The target is a PadR family transcriptional regulator from Prauserella. Its site combines a stretch of beta strands with neighbouring loops and helices, and the binder is a nanobody.

Target sequence: MEISQLLKGVLDLAVLAVLSEEDGYGYDVLRRLRQAGLDEVGDASVYGTLRRLYKAGLLASYVVASEEGPHRKYYSVNEQGRARLAESAKTWQTFATTMNSLLGDAR

Starting nanobody: DVQLQESGGGLVQAGGSLRLSCAASGSTLSSLPVGWWRQAPGKEREFVARIYDRGTTKLADSVKGRFTISIDSAENTLALQMNRLKPEDTAVYYCFAVKNEAYWGQGTQVTVSS

A model of the two together, with the target as the first chain:
């Protein structure tokens, strides 16, 4: 199983987690996911996830103009998105503990 | 829905300090990502500092080590402590918060003379 297949199930959660630490625009989110060790995540997947989360009412957005470059659309996890992240993080913790136990990877 | 009002701006000499305050109504600031942006004359608005509901802070590189962001939960206010001010810090400073959407204050002027 490639890491990209695992990511398909959890990319929404990963993007929410990254943005909950700090607002960001699309490329910034991609960079932070890769820095966290998700090196195989692609541009289109991140941008599609941002669009999906925004349409679901889990993100706010705002535009920042730059004198020296293009305007950037920043995303921030809104109140509903923070609630979703909190619930999903609990579910993930239980799942990860179970999988580690089944795989013999005690932590 | 969320209303934000900045205060504490003014004129200060380079090397001096100022403390900005942002009072909020319509929501509890400690439950929201909140922060500060600024806009200098003839320039675009730029990020200064942000504090998230779990306490993580982010500061722009240009202000790291000089500015501190905090929330007074009892007063429901966001503060920006600005130390070792430089003429480059001259700008209108805007408070913002994210609830369902982003909300902005009207701004407070900070002027740093050399």
């Amino acid at each position: 199983m490639e890491i990209s297949q695992l990511l398909k199930g959890v990319l929404d959660l990963a993007v929410l987690a990254v943005l909950s630490e700090e607002d960001g625009y699309g490329y910034d989110v991609l960079r932070r996911l890769r820095q966290a060790g998700l090196d195989e995540v692609g541009d289109a997947s991140v941008y599609g996830t941002l669009r999906r989360l925004y349409k679901a009412g889990l993100l706010a957005s705002y535009v920042v103009a730059s004198e020296e470059g293009p305007h950037r659309k920043y995303y921030s996890v809104n109140e509903q998105g923070r609630a979703r992240l909190a619930e999903s993080a609990k579910t993930w913790q239980t799942f990860a503990t179970t999988m580690n136990s089944l795989l013999g990877d005690a932590r | 829905d969320v209303q934000l009002q900045e205060s504490g701006g003014g004129l200060v000499q380079a090397g001096g300090s100022l403390r900005l305050s942002c009072a909020a109504s319509g929501s509890t600031l400690s439950s929201l990502p909140v922060g500060w942006w600024r806009q200098a004359p003839g320039k675009e608005r730029e990020f200064v500092a942000r504090i998230y509901d779990r306490g993580t802070t982010k500061l722009a590189d240009s202000v790291k080590g000089r500015f501190t962001i905090s929330i007074d939960s009892a007063e429901n206010t966001l503060a920006l402590q600005m130390n070792r001010l430089k003429p480059e810090d001259t700008a209108v400073y805007y408070c913002f918060a994210v609830k369902n959407e982003a909300y902005w204050g009207q701004g407070t002027q900070v002027t740093v003379s050399s």

Numbering runs sequentially along each chain, not by an antibody scheme, and residues belong to the binder unless marked as the target's. At the start, CDR2 faces the target's acidic run of E21, E22 and D23, while CDR3 and framework residues cover target Y62. Structures and outcomes here are all computed, not measured. Each variant is built on the working design, the best so far.

We begin with D53G and K58H in CDR2, where D53 forms a salt bridge with target R82 and K58 forms one with target E22. The variant's predicted affinity comes out about even, so the starting design stays. Both bridges vanish, but H58 still rests against target E22, and new packing by W37 and Y52 may compensate.

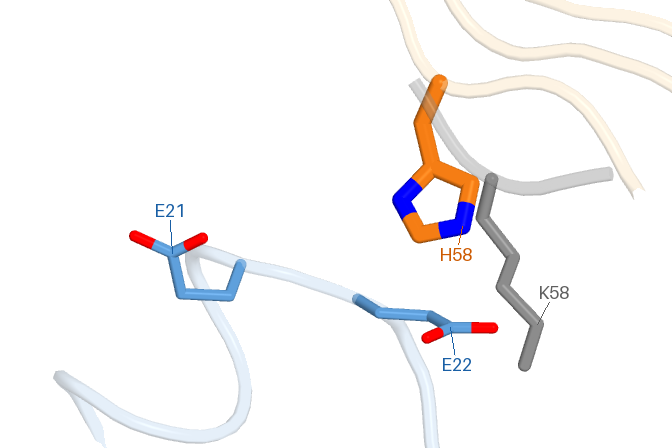
K58H beside target E21 and E22, with the old side chain gray, the new one orange and target residues blue. Here and below, any dashes link polar atoms that lie close in one sampled model; the text follows the consensus of the predictions, so the two can differ.

P33F changes a CDR1 proline lying against target R82, and R50K changes a CDR2 arginine that pairs with target D23 and hydrogen-bonds to target Y62 and S76. The modelled complex is likely looser than with the working design. No reliable pose emerges. Lysine may fail to reproduce arginine's spread of hydrogen bonds, or phenylalanine may be too bulky.

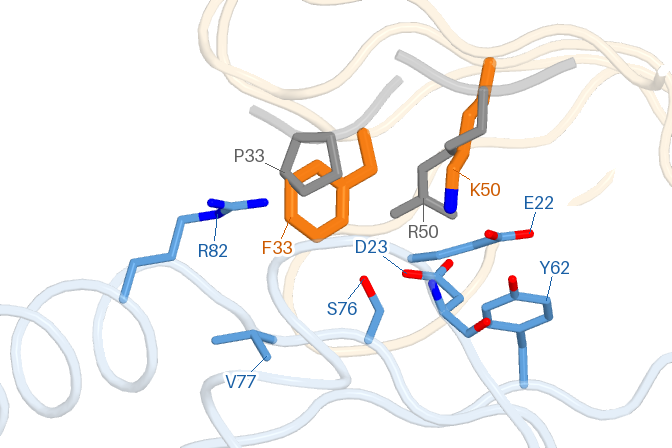
R50K and P33F near target D23, Y62, S76 and R82.

Next come T56R in CDR2 and N100H in CDR3. T56 only grazes target E21, and N100 grazes target A60 and N78. Predicted binding improves, and both substitutions enter the working design. R56 reaches the backbone of target S20 and E21 with hydrogen bonds, while H100 remains peripheral. A long, positive side chain beside an acidic patch is the likelier explanation, though neither substitution is tested alone.

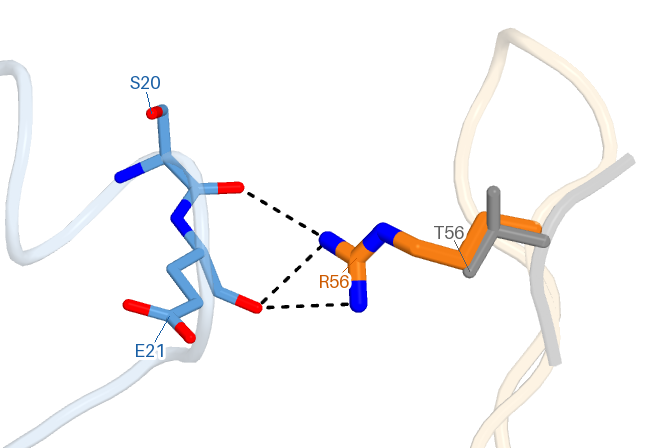
T56R beside target S20 and E21, with the old binder overlaid on the new pose.

D53T and K58T return to the salt-bridge partners of target R82 and E22. Relative to the working design, predicted binding deteriorates. Neither threonine keeps a steady contact, and R56 loses its bond to target S20. Since the earlier glycine and histidine pair gives up both bridges harmlessly, losing the packing on target E22 may be what matters.

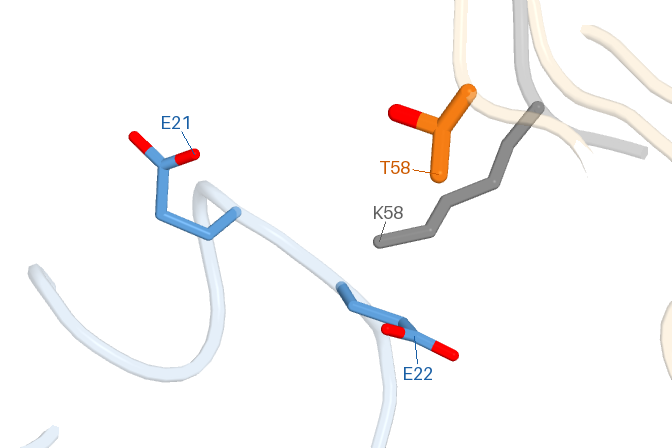
K58T beside target E21 and E22.

R50F and K58H replace the residues that pair with target D23 and E22. Swapped into the working design, they sharply impair predicted binding, leaving no dependable pose. K58H is tolerated in the first variant, so suspicion falls on F50, which offers target D23 neither charge nor hydrogen bonds.

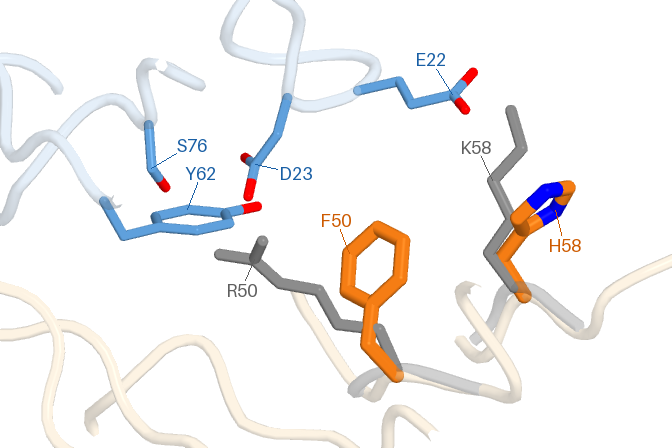
R50F and K58H overlaid on the earlier pose, near target E22, D23, Y62 and S76.

Now take R56N and K99N. R56 bonds to the backbone of target S20 and E21, while K99 in CDR3 brushes target N78 and E79. Predicted affinity comes out far behind the working design, and the binder cannot be placed with confidence. Asparagine probably lacks arginine's reach, and both substitutions remove positive charge near target glutamates.

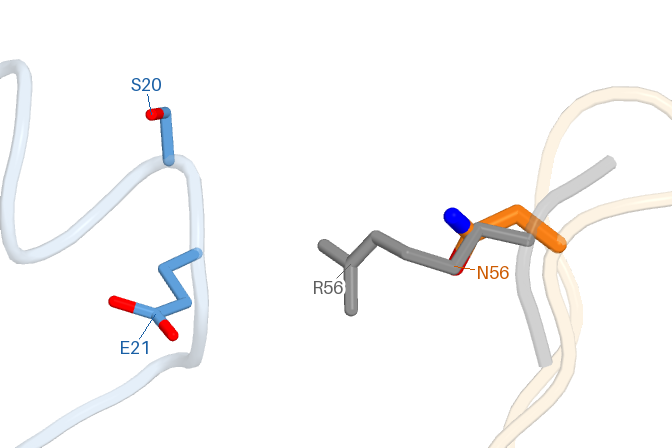
R56N overlaid on the earlier pose, beside target S20 and E21.

K58Q alters the partner of target E22, and A102S alters a CDR3 alanine resting on target Y62. The modelled complex is likely much looser. Its geometry is uncertain, so contacts cannot explain the result, but a lost charge or a poorly accommodated hydroxyl could contribute.

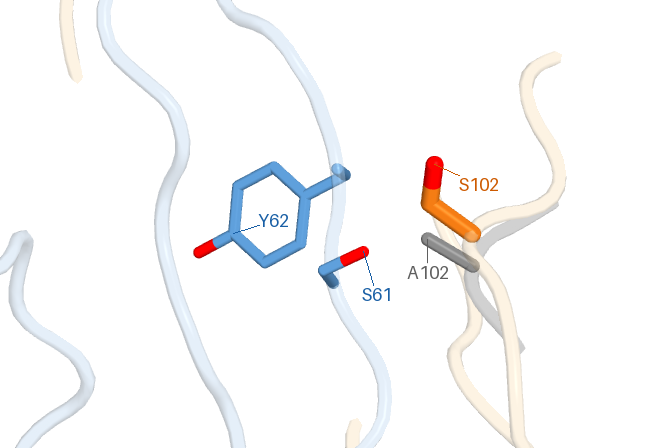
A102S overlaid on the earlier pose, beside target S61 and Y62.

S31N and Y52Q change a CDR1 serine at the fringe of target R82 and a CDR2 tyrosine lying against target E22. Predicted binding deteriorates versus the working design. Losing the ring's packing may matter, but without a trustworthy pose the cause stays open.

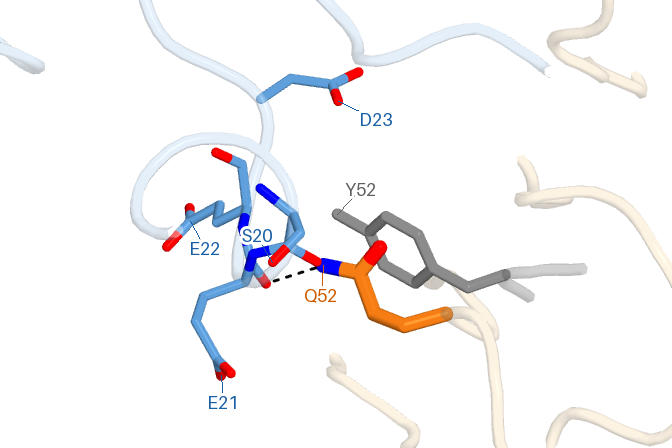
Y52Q near target S20, E21, E22 and D23.

D53R and K99D reverse two charges: D53 pairs with target R82, and K99 lies near target E79. Expected binding drops steeply, and no convincing pose is found. Repulsion is a plausible reason, since the old arrangement would put arginine by arginine and aspartate by glutamate.

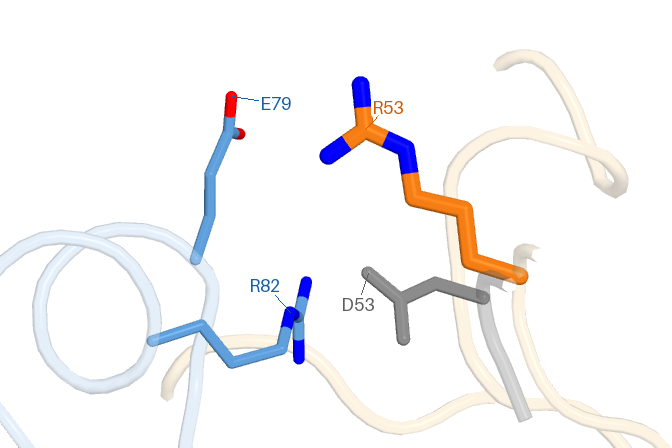
D53R overlaid on the earlier pose, near target E79 and R82.

R50L and R54Q replace two CDR2 arginines. R50 engages target D23 and S76, whereas R54 has no steady partner in this working design. The substitutions severely impair predicted binding and leave the pose unresolved. Leucine, like phenylalanine, cannot pair with target D23, which again suggests a need for R50.

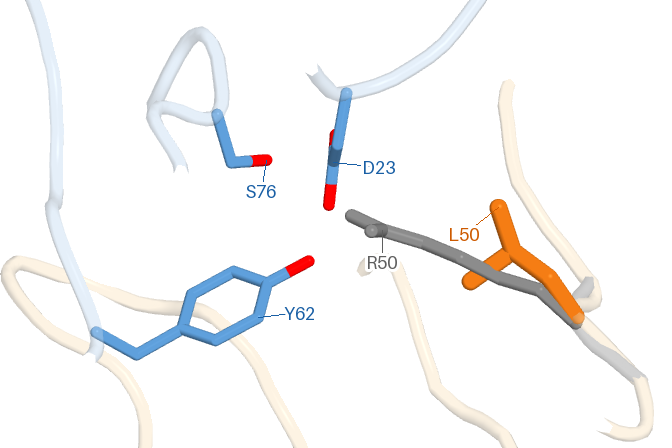
R50L overlaid on the earlier pose, near target D23, Y62 and S76.

D53Q and R56V act on the bridge to target R82 and the backbone bonds to target S20 and E21. Predicted affinity comes out behind the working design. Q53 only skims target R82, and V56 makes no steady contact. Valine is short and its side chain cannot donate hydrogen bonds, which probably accounts for part of the loss.

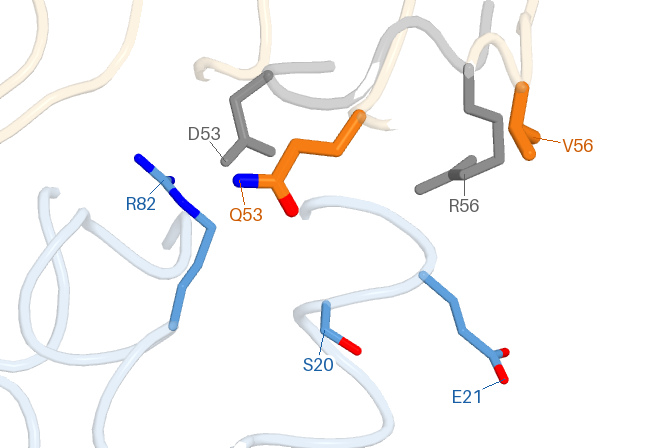
R56V and D53Q near target S20, E21 and R82.

P33Q and A102G change residues that rest on target R82 and Y62, respectively. The modelled complex is likely tighter, and both substitutions are carried forward. Q33 hydrogen-bonds to target S76, G102 makes a backbone-to-backbone hydrogen bond with target S61, and framework R45 gains a bond to the backbone of target A65. Removing the methyl group may let CDR3 approach the target strand, while glutamine supplies a polar group that proline lacks.

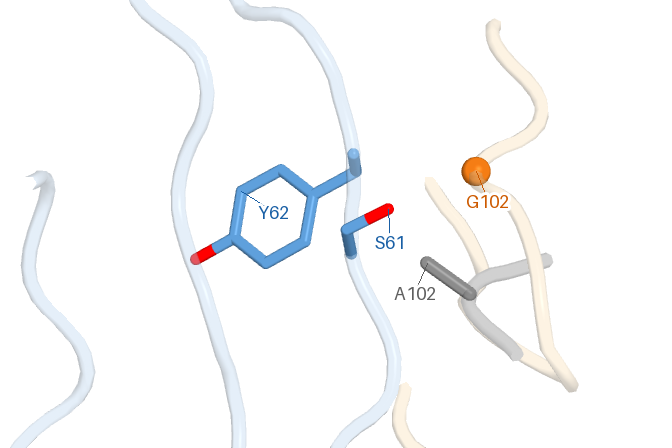
A102G beside target S61 and Y62.

Consider R54S with E101T. In the current working design, R54 pairs with target E79 but also lies close to the like-charged target R82, and E101 in CDR3 lightly touches target Y54 and S61. Predicted binding improves greatly, and this becomes the working design. Both new residues make only slight contact, yet Q33 and Y52 gain hydrogen bonds to target D23. Relieving repulsion may let the loops settle, although removing the charge at position 101 could also contribute.

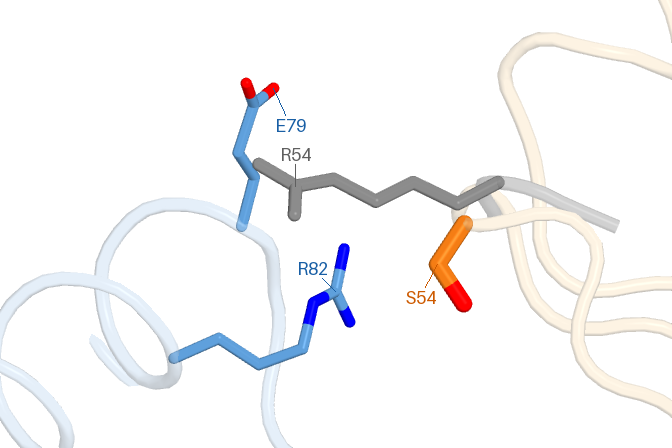
R54S near target E79 and R82.

V98L enlarges a CDR3 valine sitting on target Y62, and T101E restores glutamate at the fringe of target Y54 and S61. Relative to the working design, predicted binding weakens. L98 adds packing on target A60, but Q33 loses its bond to target D23, and framework contacts with target Y74 and A65 disappear. Either the extra bulk or the restored charge may shift the binder, so a local gain can accompany a broader loss.

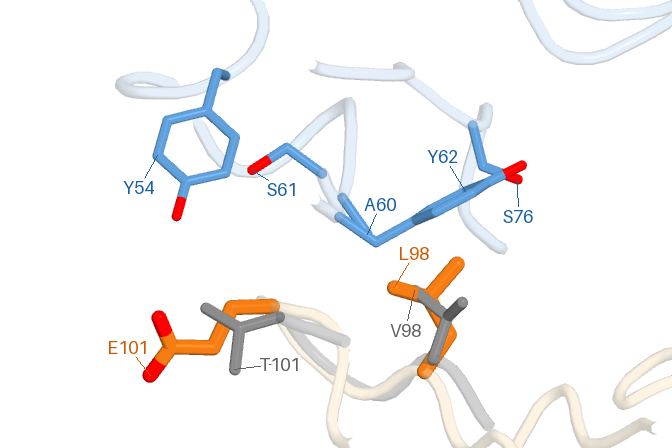
V98L and T101E near target Y54, A60, S61 and Y62.

R56K and G102H alter residues that bond to the target's backbone, R56 at target S20 and E21 and G102 at target S61. Together they strongly impair predicted binding, with no reliable pose. Histidine may crowd the strand, and lysine may be unable to span arginine's partners.

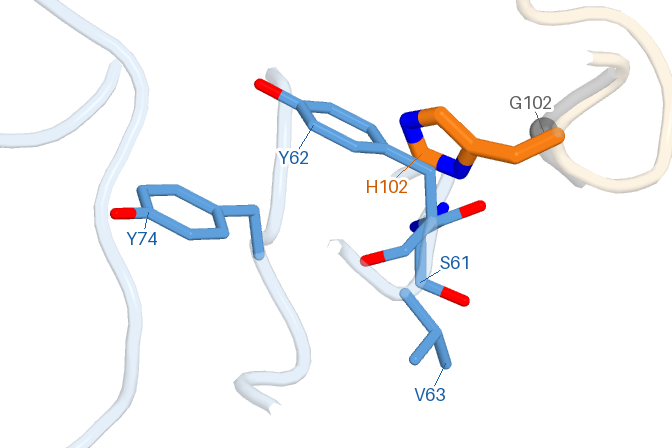
G102H overlaid on the earlier pose, near target S61, Y62, V63 and Y74.

Y52N and F96S remove two rings: Y52 bonds to and lies against target D23, and F96 in CDR3 rests on target Y62. Predicted affinity comes out about even, and the working design stays. N52 merely grazes target R82 and S96 has no steady partner, but D53 gains contacts with target N78 and E79, perhaps offsetting the losses.

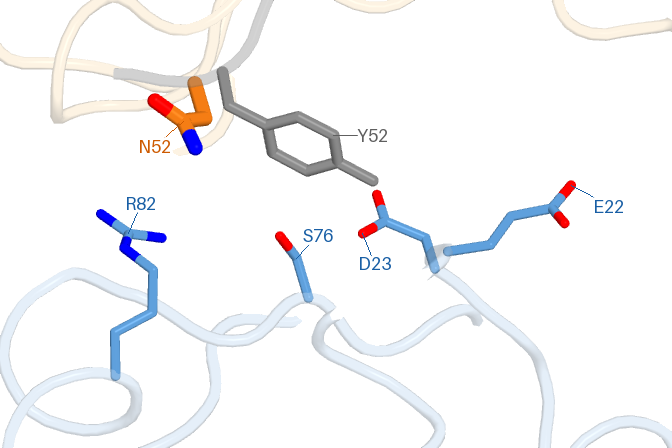
Y52N near target E22, D23, S76 and R82.

The best design overall carries P33Q, R54S, T56R, N100H, E101T and A102G. It is predicted to bind far better than the start, with moderate confidence in its modelled interface.

Final sequence: DVQLQESGGGLVQAGGSLRLSCAASGSTLSSLQVGWWRQAPGKEREFVARIYDSGRTKLADSVKGRFTISIDSAENTLALQMNRLKPEDTAVYYCFAVKHTGYWGQGTQVTVSS

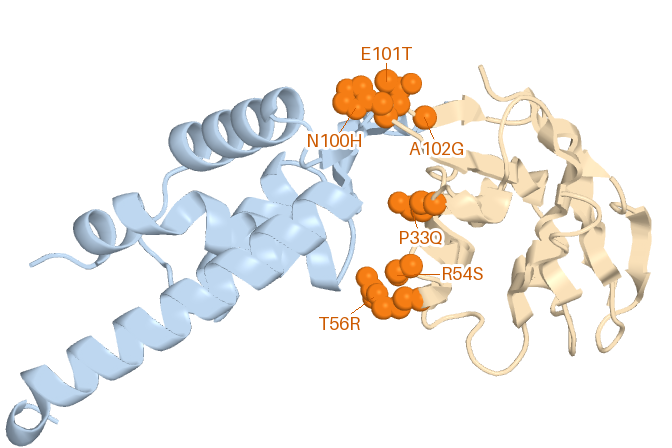
The final complex, with the target pale blue, the binder pale orange and side chains that differ from the start as orange spheres.

The predictions favor long, positive side chains facing the target's acidic run: R50 at target D23, R56 at the backbone of target S20 and E21, and K58 at target E22, where histidine may also serve. Polar Q33 adds bonds to target D23 and S76. Along the strand, they favor tiny G102, which joins H100 in backbone bonding to target S61, with hydrophobic V98, W37 and W104 covering target Y62, V64 and Y74. Small, neutral residues appear to suit positions 54 and 101, while the rings at 52 and 96 seem replaceable.

Because the substitutions come in pairs, individual preferences remain inferences. With that caution, the predictions argue against replacing R50 or R56, losing contact at 58, adding bulk at 98 or 102, and placing positive charge beside target R82.